# Nanobody replacements against a thioesterase domain-containing protein

Target, a thioesterase domain-containing protein (possibly one domain of it): MKKDALAGHLGIKLLEVKSGYAKATVKITKQLLNGAGVTHGGTIFSLADVVLAAASNSHGPLALALDVNIHFLKTTKEGAILTATATEDNLTRKTGLYRMEVKDDRDTLIAIAEGLVYRMDN

Starting nanobody, numbered sequentially rather than by an antibody scheme: EVQLVESGGGLVQAGGSLRLSCAASGFTVSDYFMGWYRQAPGKQRVVVASITETGSTNYPDSVKGRFTISRDNAKNTVYLQMNSLKPEDTAVYYCAKVEFLGSSANYHWGQGTQVTVSS

Modelled complex:
């Protein structure tokens, strides 16, 4: 089976998924850079978005993002290994609130994000 | 075409064991997040075991220590070993391939297999 999703094309790998938590990693290749030669913001957002999806869907009910905000704090370059985590700040029957952090291999904070999801019945 | 076929369900006495199988076709199980879910009558479908493409496993507290997810890549099959079964484990059990598509998830479900635990 070939990978047919954006995360697969980017090389994003899920390292851990548990109740309200997810962790994933990506190695920054040349294809993941912007025109200035630094990691594309879309790559960083995609990594954060994968862990949001995994964490918010870790309970069973389908969860769909209503709002996602991201702050890009530091550039990275080819060869960087980025790791994102999502943690659950609040969970109700209908909503979930998640915090995502993206760090490089020196544990430097690269980006921070917040996601609000709506929880549906299966 | 993606297909998942669960088997191994049935009637078992409390304290017993069952092993569920999920034969997959149309994709490679080790490339994806795979999960076992269950649905009791009148309740939501909930996760009982998961395994990431990197091999990390997770279980809710209600089954931790009793249930084990594994995969056999040569048979393209995912398993759920269920030990020390209780009547509250009675449900239809579903295998799923899960794709996390940014802000959401896409599930491909099997047909399910009934597990009934009698006291």
């Amino acid at each position: 089976m070939k990978k047919d999703a954006l995360a697969g094309h980017l090389g994003i790998k899920l390292l851990e998924v548990k109740s309200g938590y997810a962790k994933a990693t990506v190695k920054i290749t040349k294809q993941l850079l912007n025109g200035a030669g630094v990691t594309h913001g879309g790559t960083i957002f995609s990594l954060a978005d994968v862990v949001l999806a995994a964490a918010s869907n870790s309970h069973g009910p389908l969860a769909l993002a209503l709002d996602v905000n991201i702050h890009f704090l530091k550039t990275t370059k080819e060869g960087a290994i980025l790791t994102a985590t999502a943690t659950e700040d609040n969970l109700t029957r209908k909503t979930g609130l998640y915090r995502m952090e993206v760090k490089d291999d020196r544990d430097t904070l690269i980006a921070i994000a917040e996601g609000l999801v709506y929880r549906m019945d299966n | 075409e993606v297909q998942l076929v669960e088997s191994g369900g049935g009637l078992v006495q409390a304290g017993g064991s069952l092993r569920l199988s999920c034969a997959a076709s149309g994709f490679t199980v080790s490339d994806y997040f795979m999960g076992w879910y269950r649905q009791a009558p009148g309740k939501q479908r909930v996760v009982v075991a998961s395994i990431t493409e990197t091999g990390s496993t997770n279980y809710p507290d209600s089954v931790k220590g009793r249930f084990t997810i594994s995969r056999d890549n040569a048979k393209n099959t995912v398993y759920l070993q269920m030990n020390s079964l209780k009547p509250e484990d009675t449900a239809v059990y579903y295998c799923a391939k899960v794709e996390f598509l940014g802000s959401s998830a896409n599930y491909h479900w099997g047909q399910g297999t009934q597990v009934t635990v009698s006291s």

All structures and effects described here came from computation, not from experiments.

## CDR2 and CDR3

The first variant, N58F in CDR2, was predicted to be tolerated, with no real change. The binder's N58 lay against target V17 and K18, and phenylalanine kept both while reaching S19. Binder F100 also picked up target N57. The extra contact brought no evident benefit, so the starting design remained the current lead.

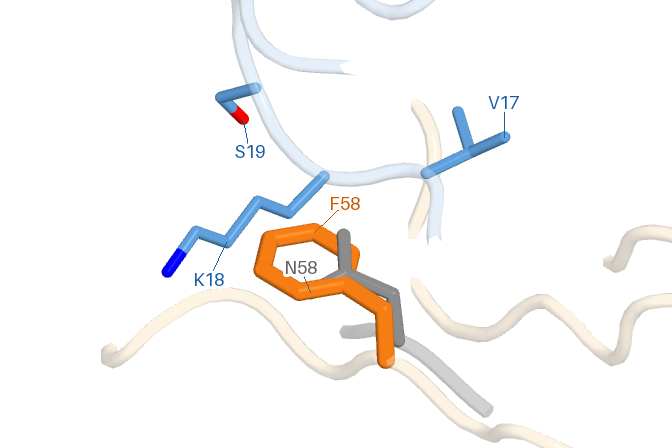
N58F beside target V17, K18 and S19, with the old side chain in gray, the new one in orange and target residues in blue. The close-ups each come from a single predicted structure, whose polar contacts are dashed; the text follows the consensus of the predictions, so the two can differ.

F100Y+S103G+A105K, all in CDR3, gave a large predicted loss. In the lead, F100 sat on a nonpolar patch of target L14, A53 and A54. S103 hydrogen-bonded through its backbone to target D49 and the backbone of A65, and A105 rested on target N57. The variant could not be placed reliably, leaving its contacts unknown. An added hydroxyl, a looser backbone or a bulky lysine could each have been responsible.

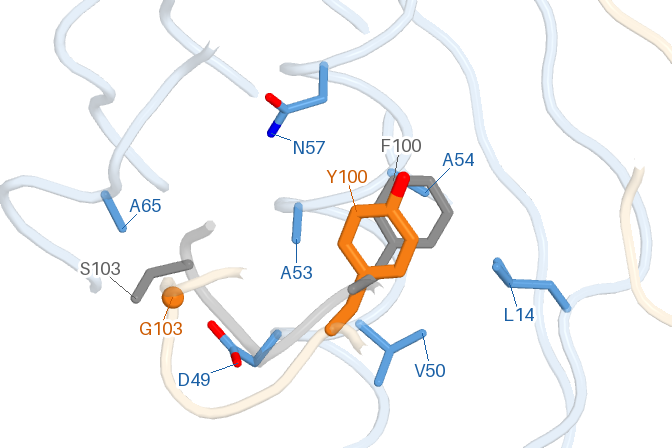
F100Y and S103G with target residues including L14, D49, A53, A54 and A65.

E53Y in CDR2 was predicted to bind worse. The glutamate touched target L14 and hydrogen-bonded to its backbone. No dependable pose emerged with tyrosine, though a rigid ring would plausibly struggle to make the same bond to the target strand.

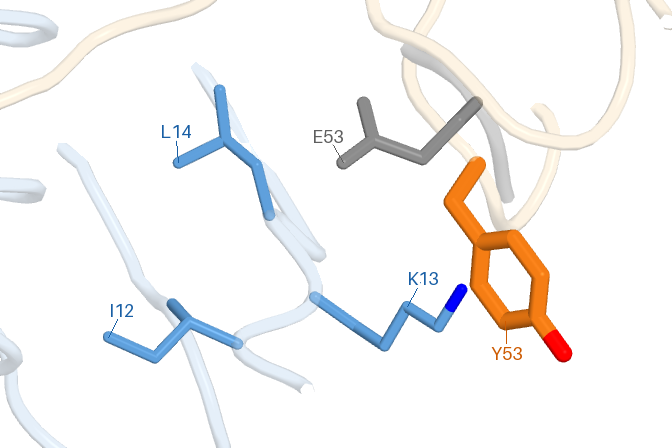
E53Y next to target I12, K13 and L14.

Toward the end of CDR3, Y107R was predicted to be severely damaging. Y107 had formed a hydrogen bond with the backbone of target N57, and the variant's position was uncertain. Arginine can donate hydrogen bonds too, so the trouble may have been the missing ring or the added charge.

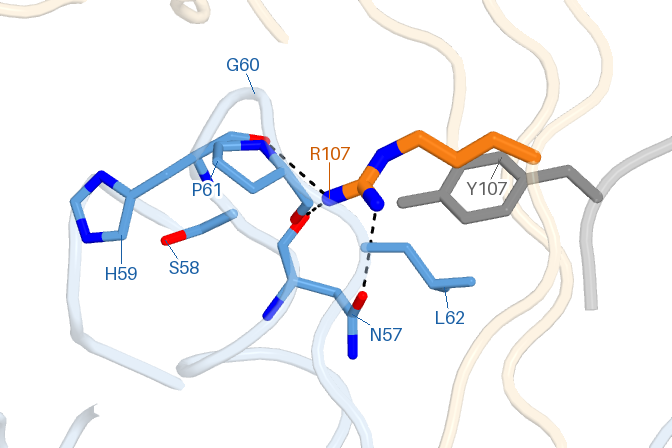
Y107R along the target stretch from N57 to L62.

## Around the target's L14 and V17

Y32F+F100I+G102R, spanning CDR1 and CDR3, came out as a predicted loss. Y32 had only grazed target K2, K3 and D4, and G102 had made slight contact with target D49 and A53. No trustworthy pose was available to explain the result. Isoleucine may have covered the L14 patch less well than F100, or arginine may have crowded the target helix, but neither was tested alone.

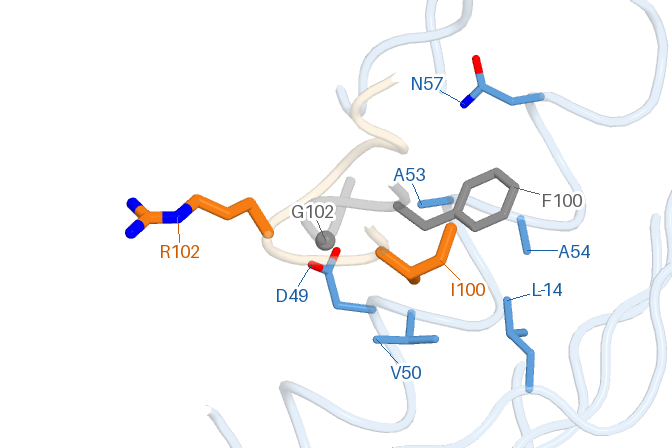
F100I and G102R facing target L14, D49, V50, A53, A54 and N57.

S50Y in CDR2 was predicted to bind far worse. The serine scarcely reached target V17, and with tyrosine the complex had no convincing arrangement. A residue that makes little contact may still lack room for a ring.

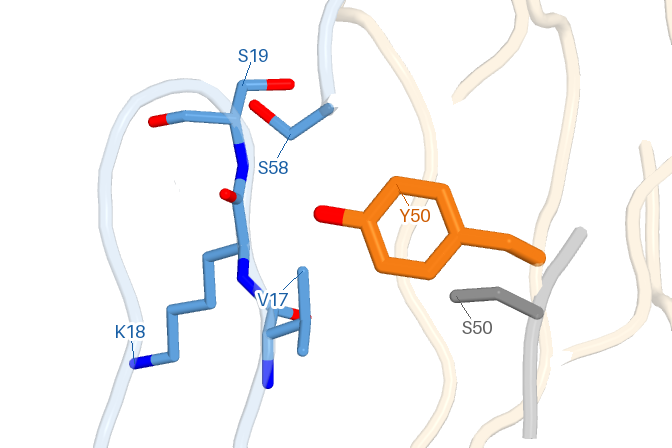
S50Y near target V17, K18, S19 and S58.

F33Y+N58D+S103M, one replacement in each CDR, was predicted to be advantageous and became the current lead. Y33 kept the ring's contacts with target L14 and V17. D58 gave up V17 but stayed against target K18, whose charge could suit an aspartate. M103 retained the backbone pairing with target A65, although its packing there and its bond to D49 dropped out in this model. Binder L101 meanwhile gained target L6, A7 and V50. The improvement could not be assigned to any one replacement, and all three were carried forward.

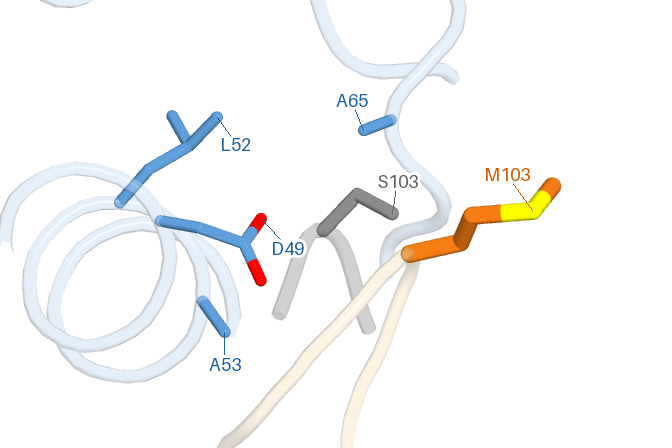
S103M among target D49, L52, A53 and A65.

## CDR2 along the target strand

On this new background, D58W was predicted to be damaging. Tryptophan kept target K18 and added S19, while binder Y37 and E99 reached target G60 and K3, respectively. However, target L14 lost its packing with binder Y33 and T52 and its hydrogen bond with E53. Since phenylalanine had been tolerated here earlier, a ring as such was probably not the problem. The larger indole may have shifted the binder, or the aspartate's charge may have been missed.

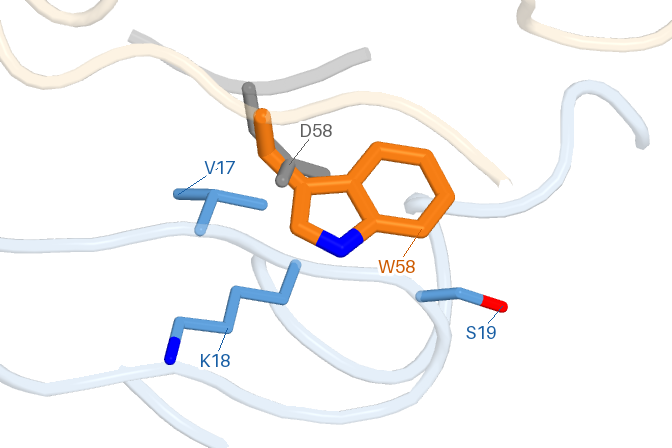
D58W beside target V17, K18 and S19.

T52I left predicted binding about the same. Threonine had touched target L14 and E16, whereas isoleucine lay along L15, E16 and V17. In the binder's framework, Y37 gained target G60, and V47 gained packing and a backbone hydrogen bond with target H59. Against that, Y33 and E53 lost their hold on target L14. The changes apparently cancelled out, and T52 stayed.

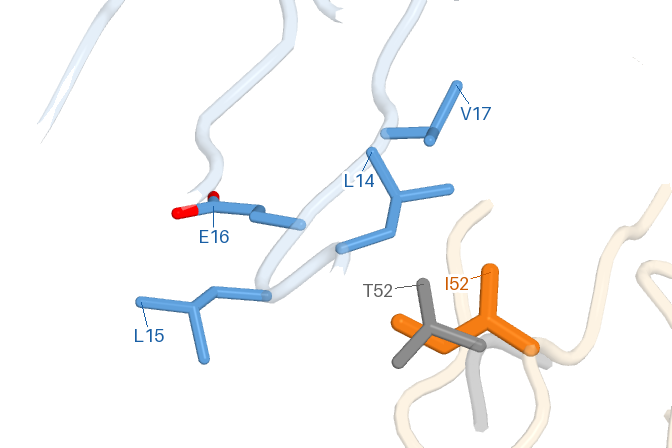
T52I against target L14, L15, E16 and V17.

## The middle of CDR3

L101G produced a predicted gain and joined the current lead. Leucine had contacted target L6, A7 and V50, while glycine merely brushed D49 and A53, so the contacts did not explain the improvement. Perhaps less bulk or greater backbone freedom let the neighboring residues settle more comfortably.

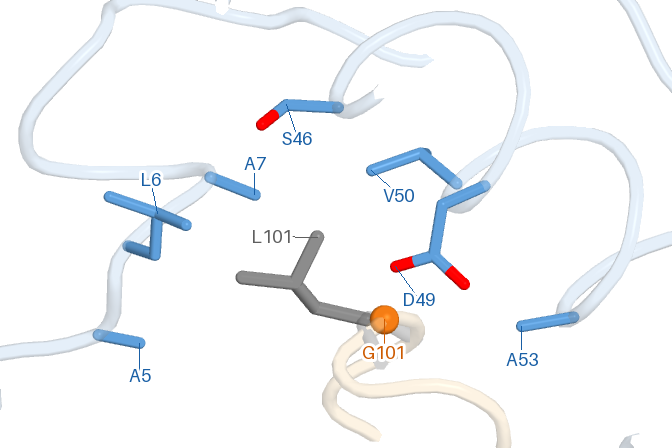
L101G with target residues including L6, A7, D49, V50 and A53.

At the same position, G101P was predicted to bind much worse. Proline made no consistent contact with the target, and the effects extended to CDR2. T52 lost its packing and hydrogen bond with target L14, and E53 lost target K13, although D58 gained a bond to the backbone of target S19. Together with the leucine result, this suggested that the loop preferred a shape or a close approach that came most easily to glycine.

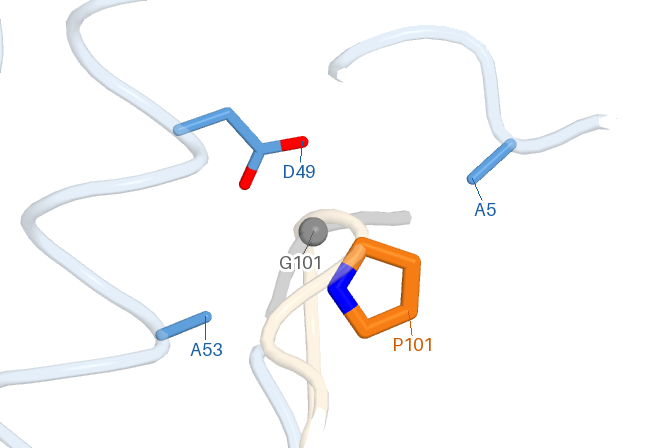
G101P near target A5, D49 and A53.

A predicted loss followed from S104D. Serine had hydrogen-bonded to the backbone of target A63 and leaned on L64, and aspartate kept only the L64 contact. A hydroxyl can donate a hydrogen bond to a backbone carbonyl and a charged carboxylate cannot, which probably accounted for the difference.

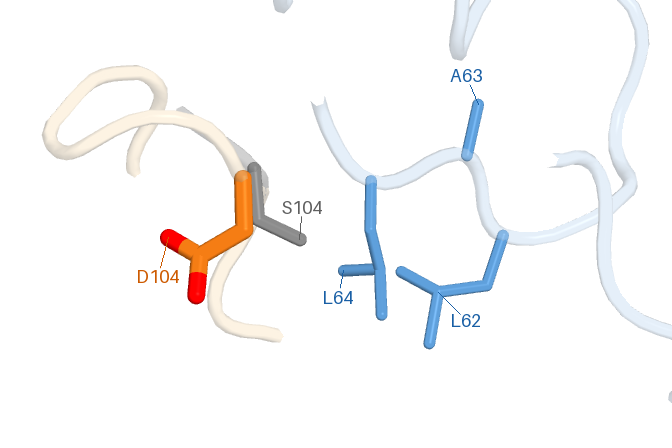
S104D alongside target L62, A63 and L64.

F100D was predicted to be highly damaging. In the current lead, the ring covered target L14, A53, A54 and N57, and the aspartate variant had no reliable placement. This single replacement supported what the earlier combinations could only suggest: the largely nonpolar patch appeared to need a hydrophobic partner, and burying a charge there would be costly.

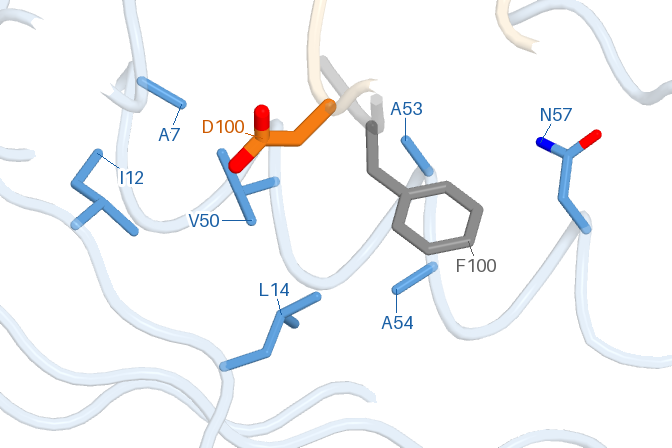
F100D, laid onto the earlier design's pose, with target residues including L14, A53, A54 and N57.

## CDR1 and CDR2

Y33D in CDR1 brought a large predicted loss. Tyrosine had rested on target L14 and V17, as phenylalanine had before it, but no credible pose was found with aspartate. A short, charged side chain was presumably a poor match for those two aliphatic residues.

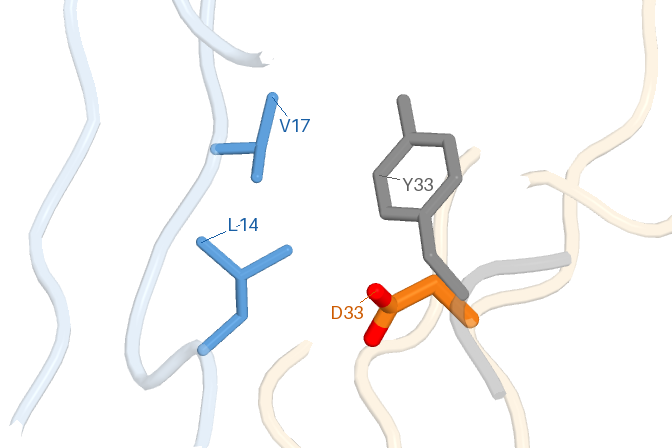
Y33D opposite target L14 and V17.

T57I in CDR2 was predicted to bind better and was kept. Neither threonine nor isoleucine held a stable contact with the target. Elsewhere, binder Q44 gained a hydrogen bond to target D121 and V47 met target H59, while T54 lost its packing with target L15. Any benefit was probably indirect, perhaps a small change in how the nanobody sat.

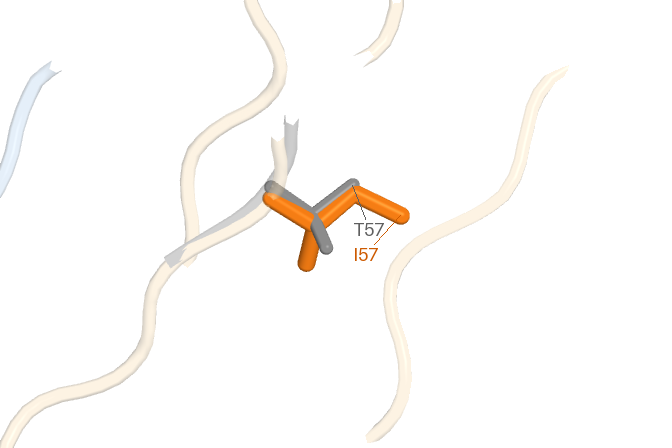
T57I, with no target residue close enough to be drawn.

## The interface as a whole

The best design carried F33Y+T57I+N58D+L101G+S103M. It was predicted to bind far better than the start, with moderate confidence in the modelled interface.

Its sequence: EVQLVESGGGLVQAGGSLRLSCAASGFTVSDYYMGWYRQAPGKQRVVVASITETGSIDYPDSVKGRFTISRDNAKNTVYLQMNSLKPEDTAVYYCAKVEFGGMSANYHWGQGTQVTVSS

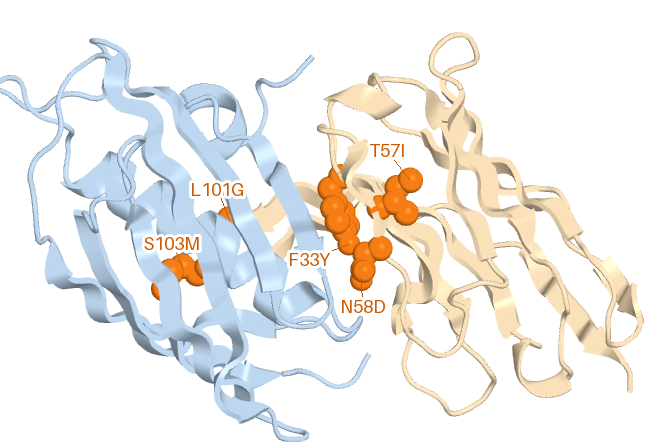
The final complex, with the target in pale blue, the binder in pale orange and side chains that differ from the start as orange spheres.

The predictions favored aromatic cover around target L14: phenylalanine at binder position 100, also lying on A53, A54 and N57, and a ring at 33, also touching V17. Hydrogen bonds to the target backbone complemented this, from E53 and T54 to L14 and from the small hydroxyl side chain of S104 to A63. In the final model, M103 bonded through its backbone to target D49 and A65 and packed against F45, A65 and V68, though methionine was never tested alone. Y107 lay on target L62, and framework Y37, Q44, R45 and V47 met target G60, D121, N122 and H59, respectively.

Glycine at 101 and isoleucine at 57 were favored despite making little or no direct contact, while 52 and 58 allowed some variation. The predictions argued against aspartate at 33, 100 or 104, tyrosine at 50 or 53, tryptophan at 58, proline at 101 and arginine at 107. New peripheral contacts brought no predicted gain when they came at the expense of those with target L14.